# Substitutions in a minibinder against a PTS EIIA type-4 domain

## The starting design

The starting design is a 71-residue minibinder with three helices, set against a PTS EIIA type-4 domain-containing protein from Lactobacillales.

Target sequence: MRYLVISHGPMSKGTVESAEMILGTQENVNTLSVTIDSTIESMYSEISGLISNYPNEEWIILTDIIGGTPFNASYRYLEKYKNSIIVTGFNLPLLIELFMQPDLKLEHALDFIKTIQPNTMSLVDAAMVSKIDEEDFDL

Starting binder sequence: NRTLEPLGGPPNPYERAFLRAALVFLKRHLRQVKAALRRASRDDREERRFLRRRIANFEEAIENVEEALRQ

Co-folded model of the target and the binder:
Amino acid sequence: MRYLVISHGPMSKGTVESAEMILGTQENVNTLSVTIDSTIESMYSEISGLISNYPNEEWIILTDIIGGTPFNASYRYLEKYKNSIIVTGFNLPLLIELFMQPDLKLEHALDFIKTIQPNTMSLVDAAMVSKIDEEDFDL
Amino acid sequence: NRTLEPLGGPPNPYERAFLRAALVFLKRHLRQVKAALRRASRDDREERRFLRRRIANFEEAIENVEEALRQ
Repeated sequence: MRYLVISHGPMSKGTVESAEMILGTQENVNTLSVTIDSTIESMYSEISGLISNYPNEEWIILTDIIGGTPFNASYRYLEKYKNSIIVTGFNLPLLIELFMQPDLKLEHALDFIKTIQPNTMSLVDAAMVSKIDEEDFDL
Repeated sequence: NRTLEPLGGPPNPYERAFLRAALVFLKRHLRQVKAALRRASRDDREERRFLRRRIANFEEAIENVEEALRQ
């Protein structure tokens, strides 16, 4: 499995760098950023060109928000090719979980992501903080 | 066998705090994956193989973080 992380501005690069502080350098990860000069057409060409360098690989394309330029360019790519899926709304916990699975297959990716997704964002309030939980605050 | 090359040397106090938080995250999720393996059907060899691989990957990440914190 290969991972392509795309955002408006530097969010993709910054989040990947934070994950690499934990996991070390990830050879199967690429980043792209939308800039002021980017279009859906130029972004589609960047996505297609990059993926074409790995003709037998499967991809998870991660985008910042649904309906943005990264998402729309990636969706256009998926209409033509069946070697990838889109995940929109990535964060640091999600990237950590995905990057630990270099051998993940596309046929298993949807079920895996559904399994981990609830644990990628946590709600904590004052009532929860008053309970000492070794899982959350241990050592 | 990966090393924490992005740091380029011993972690500073902010990087240490981040790595300690990451260790809590990794250990919590490792416990959850181990619990999932205990619940998995003995006949579902593919699921069990996948869960054992996740455990190994979490254990490797934990060891790499612990090694970085010893520097």

All structures and binding changes described here are computational predictions, not experimental observations.

Binder helix 2 supplies much of the interface. Its F18, A22, F25 and L26 cover a largely hydrophobic surface that includes target M21, I22, L92, P93, I96 and M100, while its polar residues reach target E97, N119 and D136. Helix 3 lies along the target from E97 to F112, and helix 1 rests against target L23 and G24.

Each variant is compared with the reference, the best design so far, which is initially the starting design.

## F18W

F18W, in helix 2, ranks lower than the reference. The phenylalanine nestles among target S18, M21, I22 and L92. The larger tryptophan may not fit there, although the variant cannot be placed reliably enough to tell.

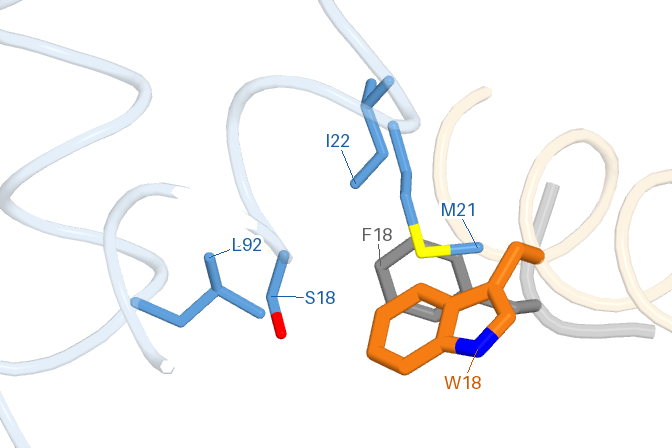
F18W beside target S18, M21, I22 and L92, with the old side chain in gray, the new one in orange and target residues in blue. Here and below, any dashes link polar atoms that lie close in one sampled model; the text counts only contacts that most of the models share.

## R31K

With R31K in helix 2, the ranking is essentially unchanged. Arginine lies against target E135, whereas lysine keeps the positive charge but finds no lasting partner. That contact appears to contribute little.

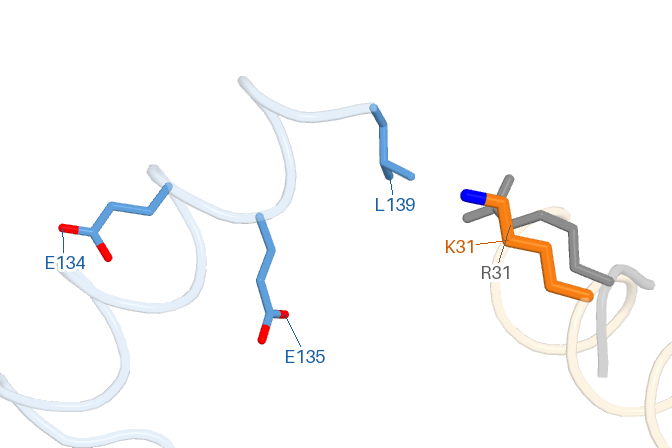
R31K with target E134, E135 and L139.

## R2K

The helix 1 substitution R2K ranks about level with the reference. Arginine only grazes target L23 and Q26, so there is probably little to lose when lysine makes no stable contact. Binder F50 also parts from target L104, at no evident cost.

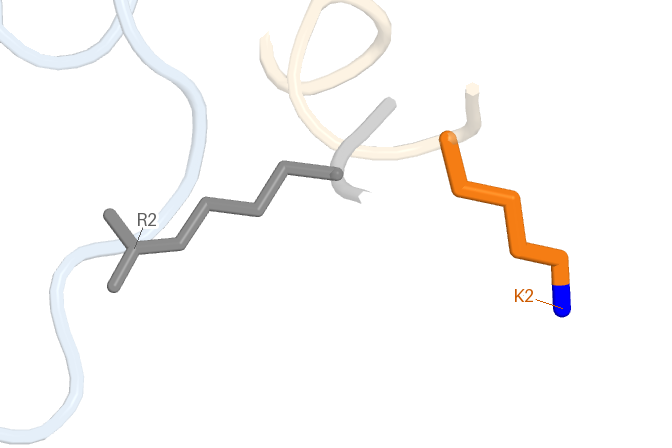
R2K, with the old binder laid onto the new pose and no target residue near enough to draw.

## R28D

Reversing a charge in helix 2 with R28D leaves the modelled interaction much as it was. The salt bridge to target D136 disappears, and aspartate forms nothing steady in its place. Water competes for charged groups, which may explain why this ion pair is worth so little.

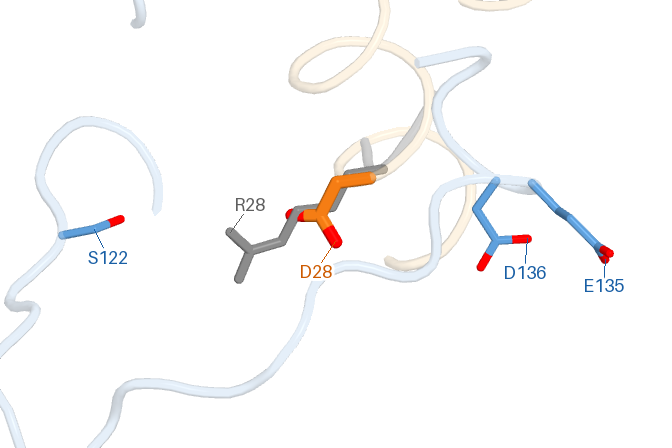
R28D with target S122, E135 and D136.

## L26K

The modelled interaction gets weaker with L26K. In the reference, this helix 2 leucine presses against target M100; the variant has no dependable bound arrangement. A likely reason is the cost of bringing a charged amine onto a nonpolar surface.

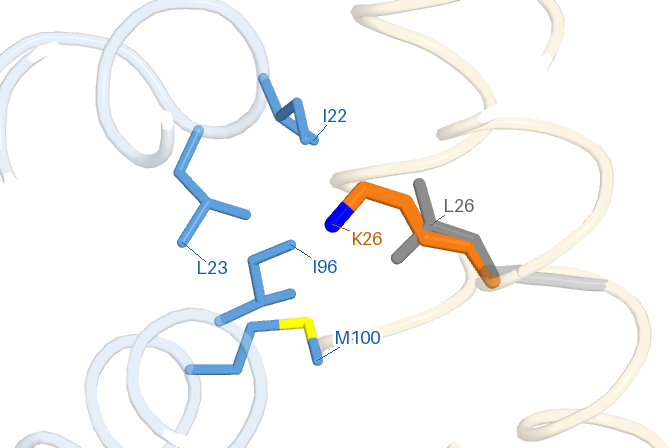
L26K laid onto the earlier design's pose, with target I22, L23, I96 and M100.

## R2P

R2P makes no appreciable difference to the ranking. As with lysine, the faint contacts with target L23 and Q26 lapse, and binder F50 leaves target L104. Proline often disrupts helices, but is probably harmless so near the start of the chain.

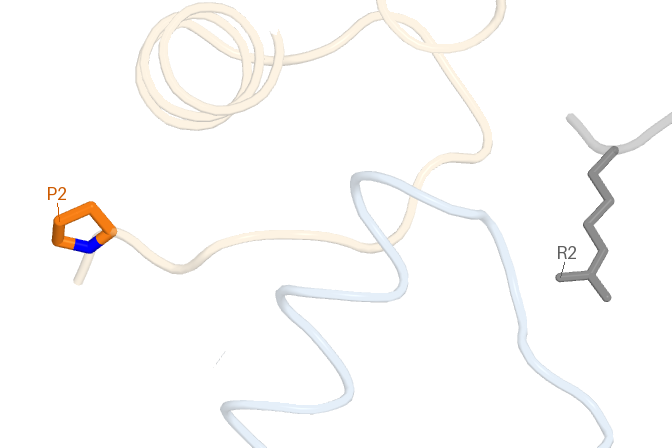
R2P, with the old binder superimposed on the new pose and no target residue within drawing range.

## H29N

The H29N variant ranks alongside the reference. Histidine, in helix 2, hydrogen-bonds to target E97 and leans on N119, while the shorter asparagine scarcely reaches either. Binder P6 gains a contact with target T25. The histidine's hydrogen bond seems dispensable.

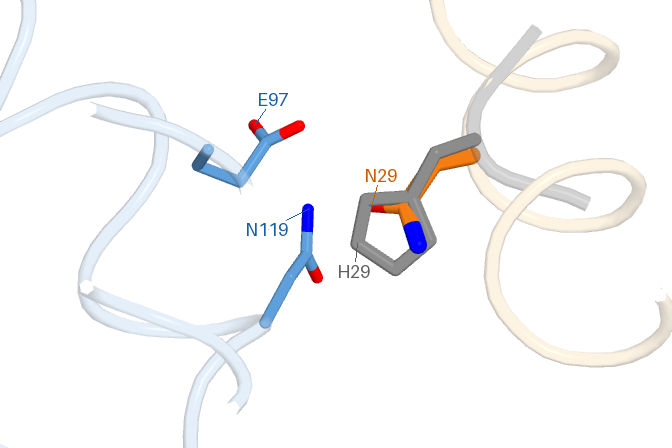
H29N with target E97 and N119.

## E46H

The ranking holds steady with E46H in helix 3. A hydrogen bond to target H108 gives way to packing against the same residue, and binder V65 meets target I22. Either the changes balance or this position carries little weight.

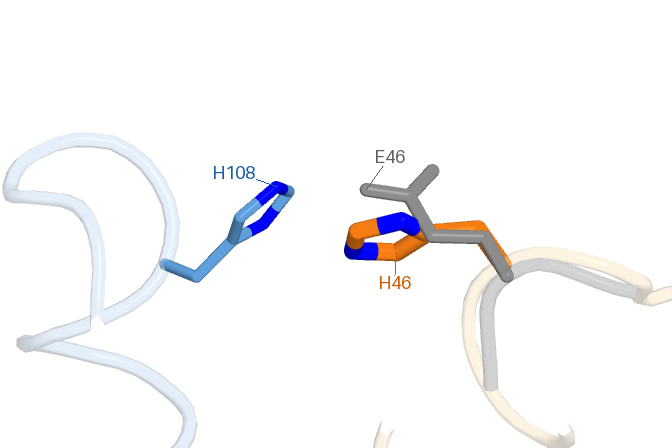
E46H with target H108.

## R28K

R28K ranks about the same as the reference. Lysine retains the charge but only brushes target D136, arginine's salt-bridge partner. Together with R28D, this suggests that the starting design does not depend on that bridge.

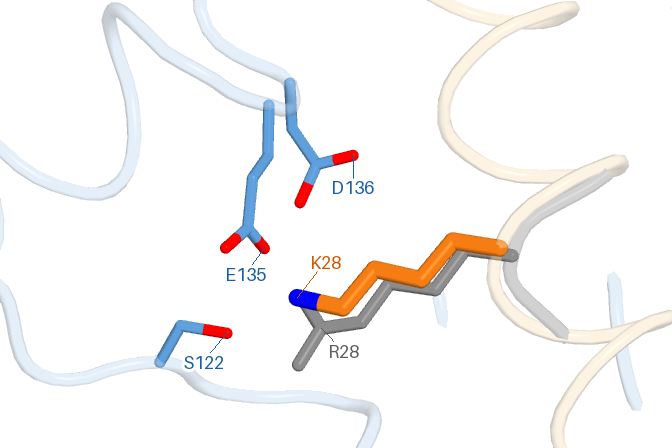
R28K with target S122, E135 and D136.

## V24I

V24I, in helix 2, has little effect on the modelled interaction. Valine touches target D136, but isoleucine, despite its extra carbon, holds no consistent contact. Binder F50 again loses target L104. A nonpolar side chain against an aspartate presumably offers little to begin with.

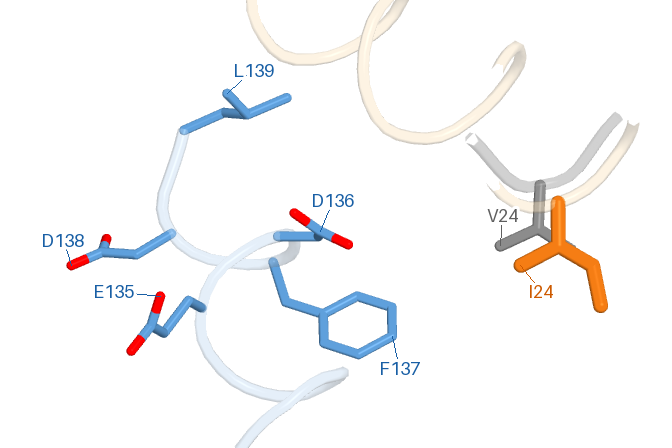
V24I with target E135, D136, F137, D138 and L139.

## N57E

The helix 3 variant N57E ranks lower. Asparagine hydrogen-bonds to the backbone of target M100, and with glutamate the binder's placement becomes uncertain. An amide can donate a hydrogen bond to a backbone carbonyl and a carboxylate cannot, which may explain the loss, as may the added length and charge.

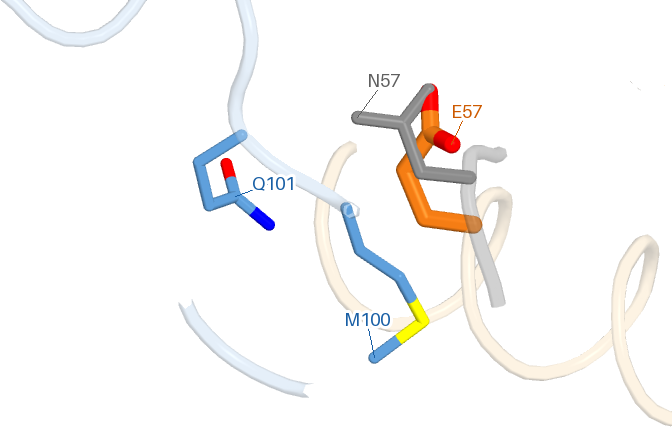
N57E with target M100 and Q101.

## P6Y

With P6Y in helix 1, the modelled interaction gets much stronger. Proline touches only target G24, whereas tyrosine spreads across E20, M21, G24 and T25. Nearby, binder R2 and T3 gain hydrogen bonds to the backbone of target T25 and I22, respectively.

A broad aromatic ring plausibly suits this spot, where a target helix turns into a loop and glycine leaves the backbone accessible. Removing proline may also let helix 1 settle differently, and this variant cannot separate the two effects. P6Y is carried forward as the only change in the new reference.

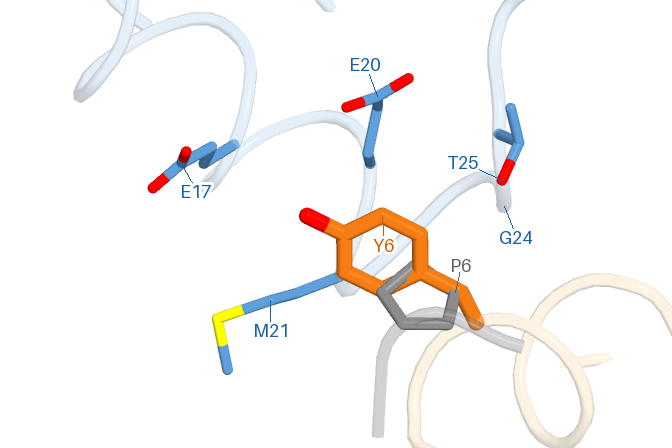
P6Y with target E17, E20, M21, G24 and T25.

## E15F

Added to the P6Y reference, E15F ranks far lower. Both side chains at this helix 2 position lie against target M21. Binder F18 loses its contact with target S18, while binder R54 gains one with target Q101. The ring might disturb neighbouring packing, but these modest shifts do not explain so large a drop.

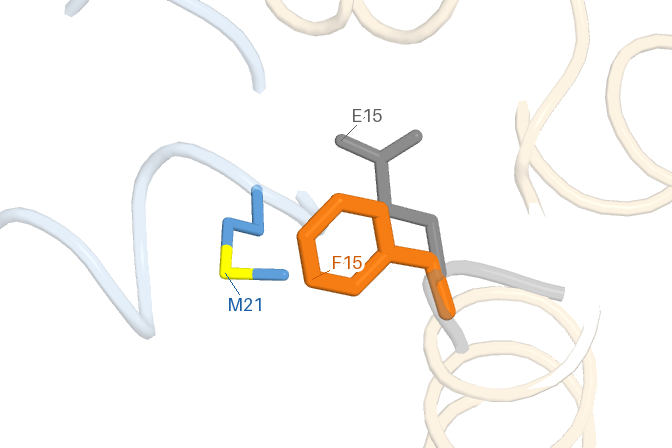
E15F with target M21.

## R31Y

R31Y leaves the ranking about where it was. In the current reference, R31 forms a salt bridge with target D136; tyrosine has no persistent contact. Elsewhere, binder E46 regains a hydrogen bond to target H108. As with R31K, the arginine appears replaceable.

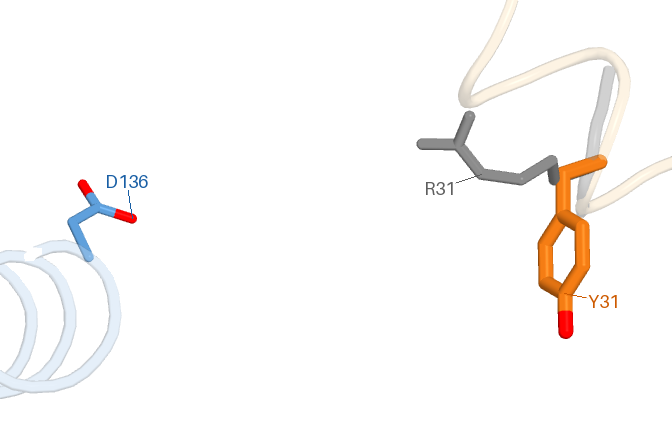
R31Y with target D136.

## R54Q

R54Q weakens the modelled interaction. This helix 3 arginine forms a salt bridge with target E97 and rests on F112, while the shorter, neutral glutamine only skims target Q101 and F112. A new salt bridge between binder R53 and target D103 apparently fails to compensate.

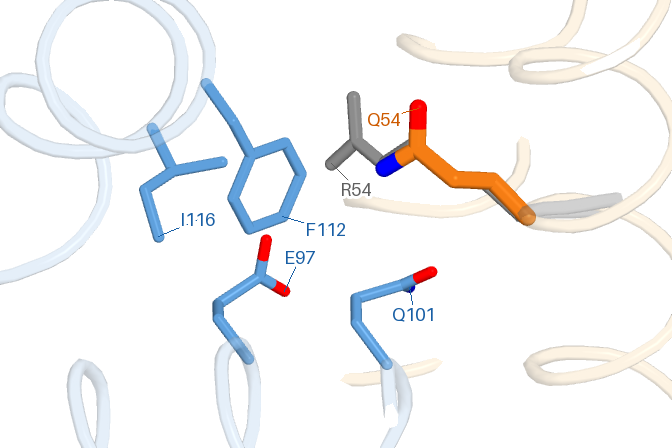
R54Q with target E97, Q101, F112 and I116.

## R54G

Removing the side chain with R54G also ranks lower. Contacts with target E97 and F112 give way to a marginal one with Q101, and binder L26 loses target M100. Binder H29, E46 and F50 gain contacts with target E97, H108 and Q101, respectively, without restoring the rank. Glycine may loosen the helix, but the loss of arginine's charge and reach would account for both substitutions here.

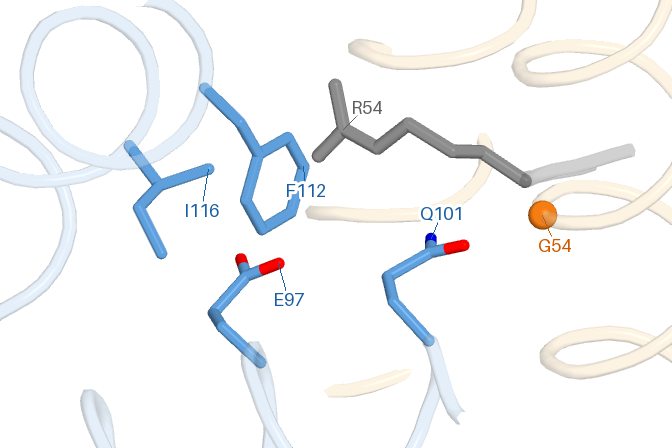
R54G with target E97, Q101, F112 and I116.

## H29R

H29R ranks higher than the reference. In the P6Y background, histidine touches target N119 but no longer hydrogen-bonds to E97. Arginine keeps the N119 contact and adds a salt bridge to E97. Meanwhile, binder L19 meets target I22, and binder Q32 loses its hydrogen bond to target N119.

Since asparagine at this position makes little difference in the starting design, the gain plausibly comes from a long, positive side chain reaching the carboxylate. H29R joins the reference.

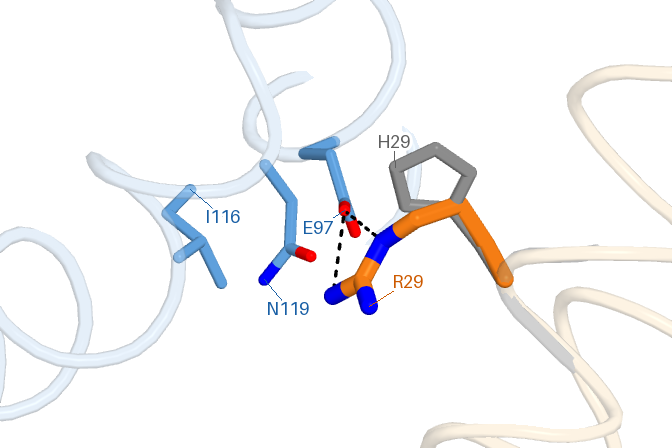
H29R with target E97, I116 and N119.

## P6Y/H29R

The best design of the series is P6Y/H29R, which ranks far higher than the start and has a confidently predicted interface.

Final binder sequence: NRTLEYLGGPPNPYERAFLRAALVFLKRRLRQVKAALRRASRDDREERRFLRRRIANFEEAIENVEEALRQ

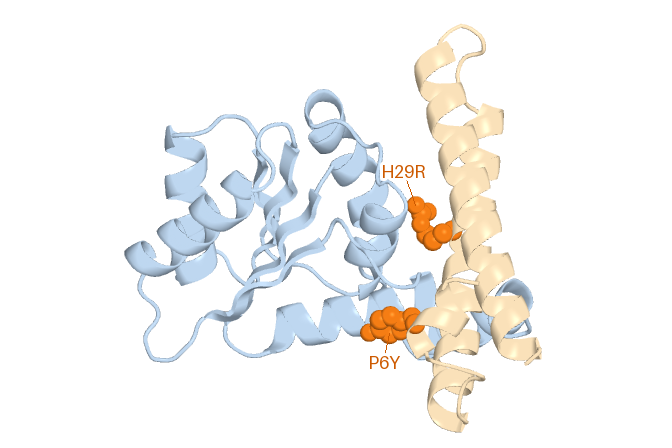
The whole final complex, with the target in pale blue, the binder in pale orange and the P6Y/H29R side chains as orange spheres.

## What this target wants from a binder

The predictions favor nonpolar side chains on helix 2 against the target's hydrophobic surface: phenylalanine at binder position 18, beside target M21, I22 and L92, and leucine at 26, against target M100. The largest gain comes from tyrosine at binder position 6, covering target E20, M21, G24 and T25.

Among polar contacts, they favor arginines at binder positions 29 and 54, both paired with target E97, and asparagine at 57 for the backbone of target M100. Salt bridges to target D136 seem to matter less, and binder positions 2, 24, 28, 31 and 46 tolerate the single substitutions tried.

The changes predicted to weaken binding, and so to avoid, are tryptophan at binder position 18, lysine at 26, glutamate at 57, a shorter neutral residue at 54 and, above all, phenylalanine in place of glutamate at 15.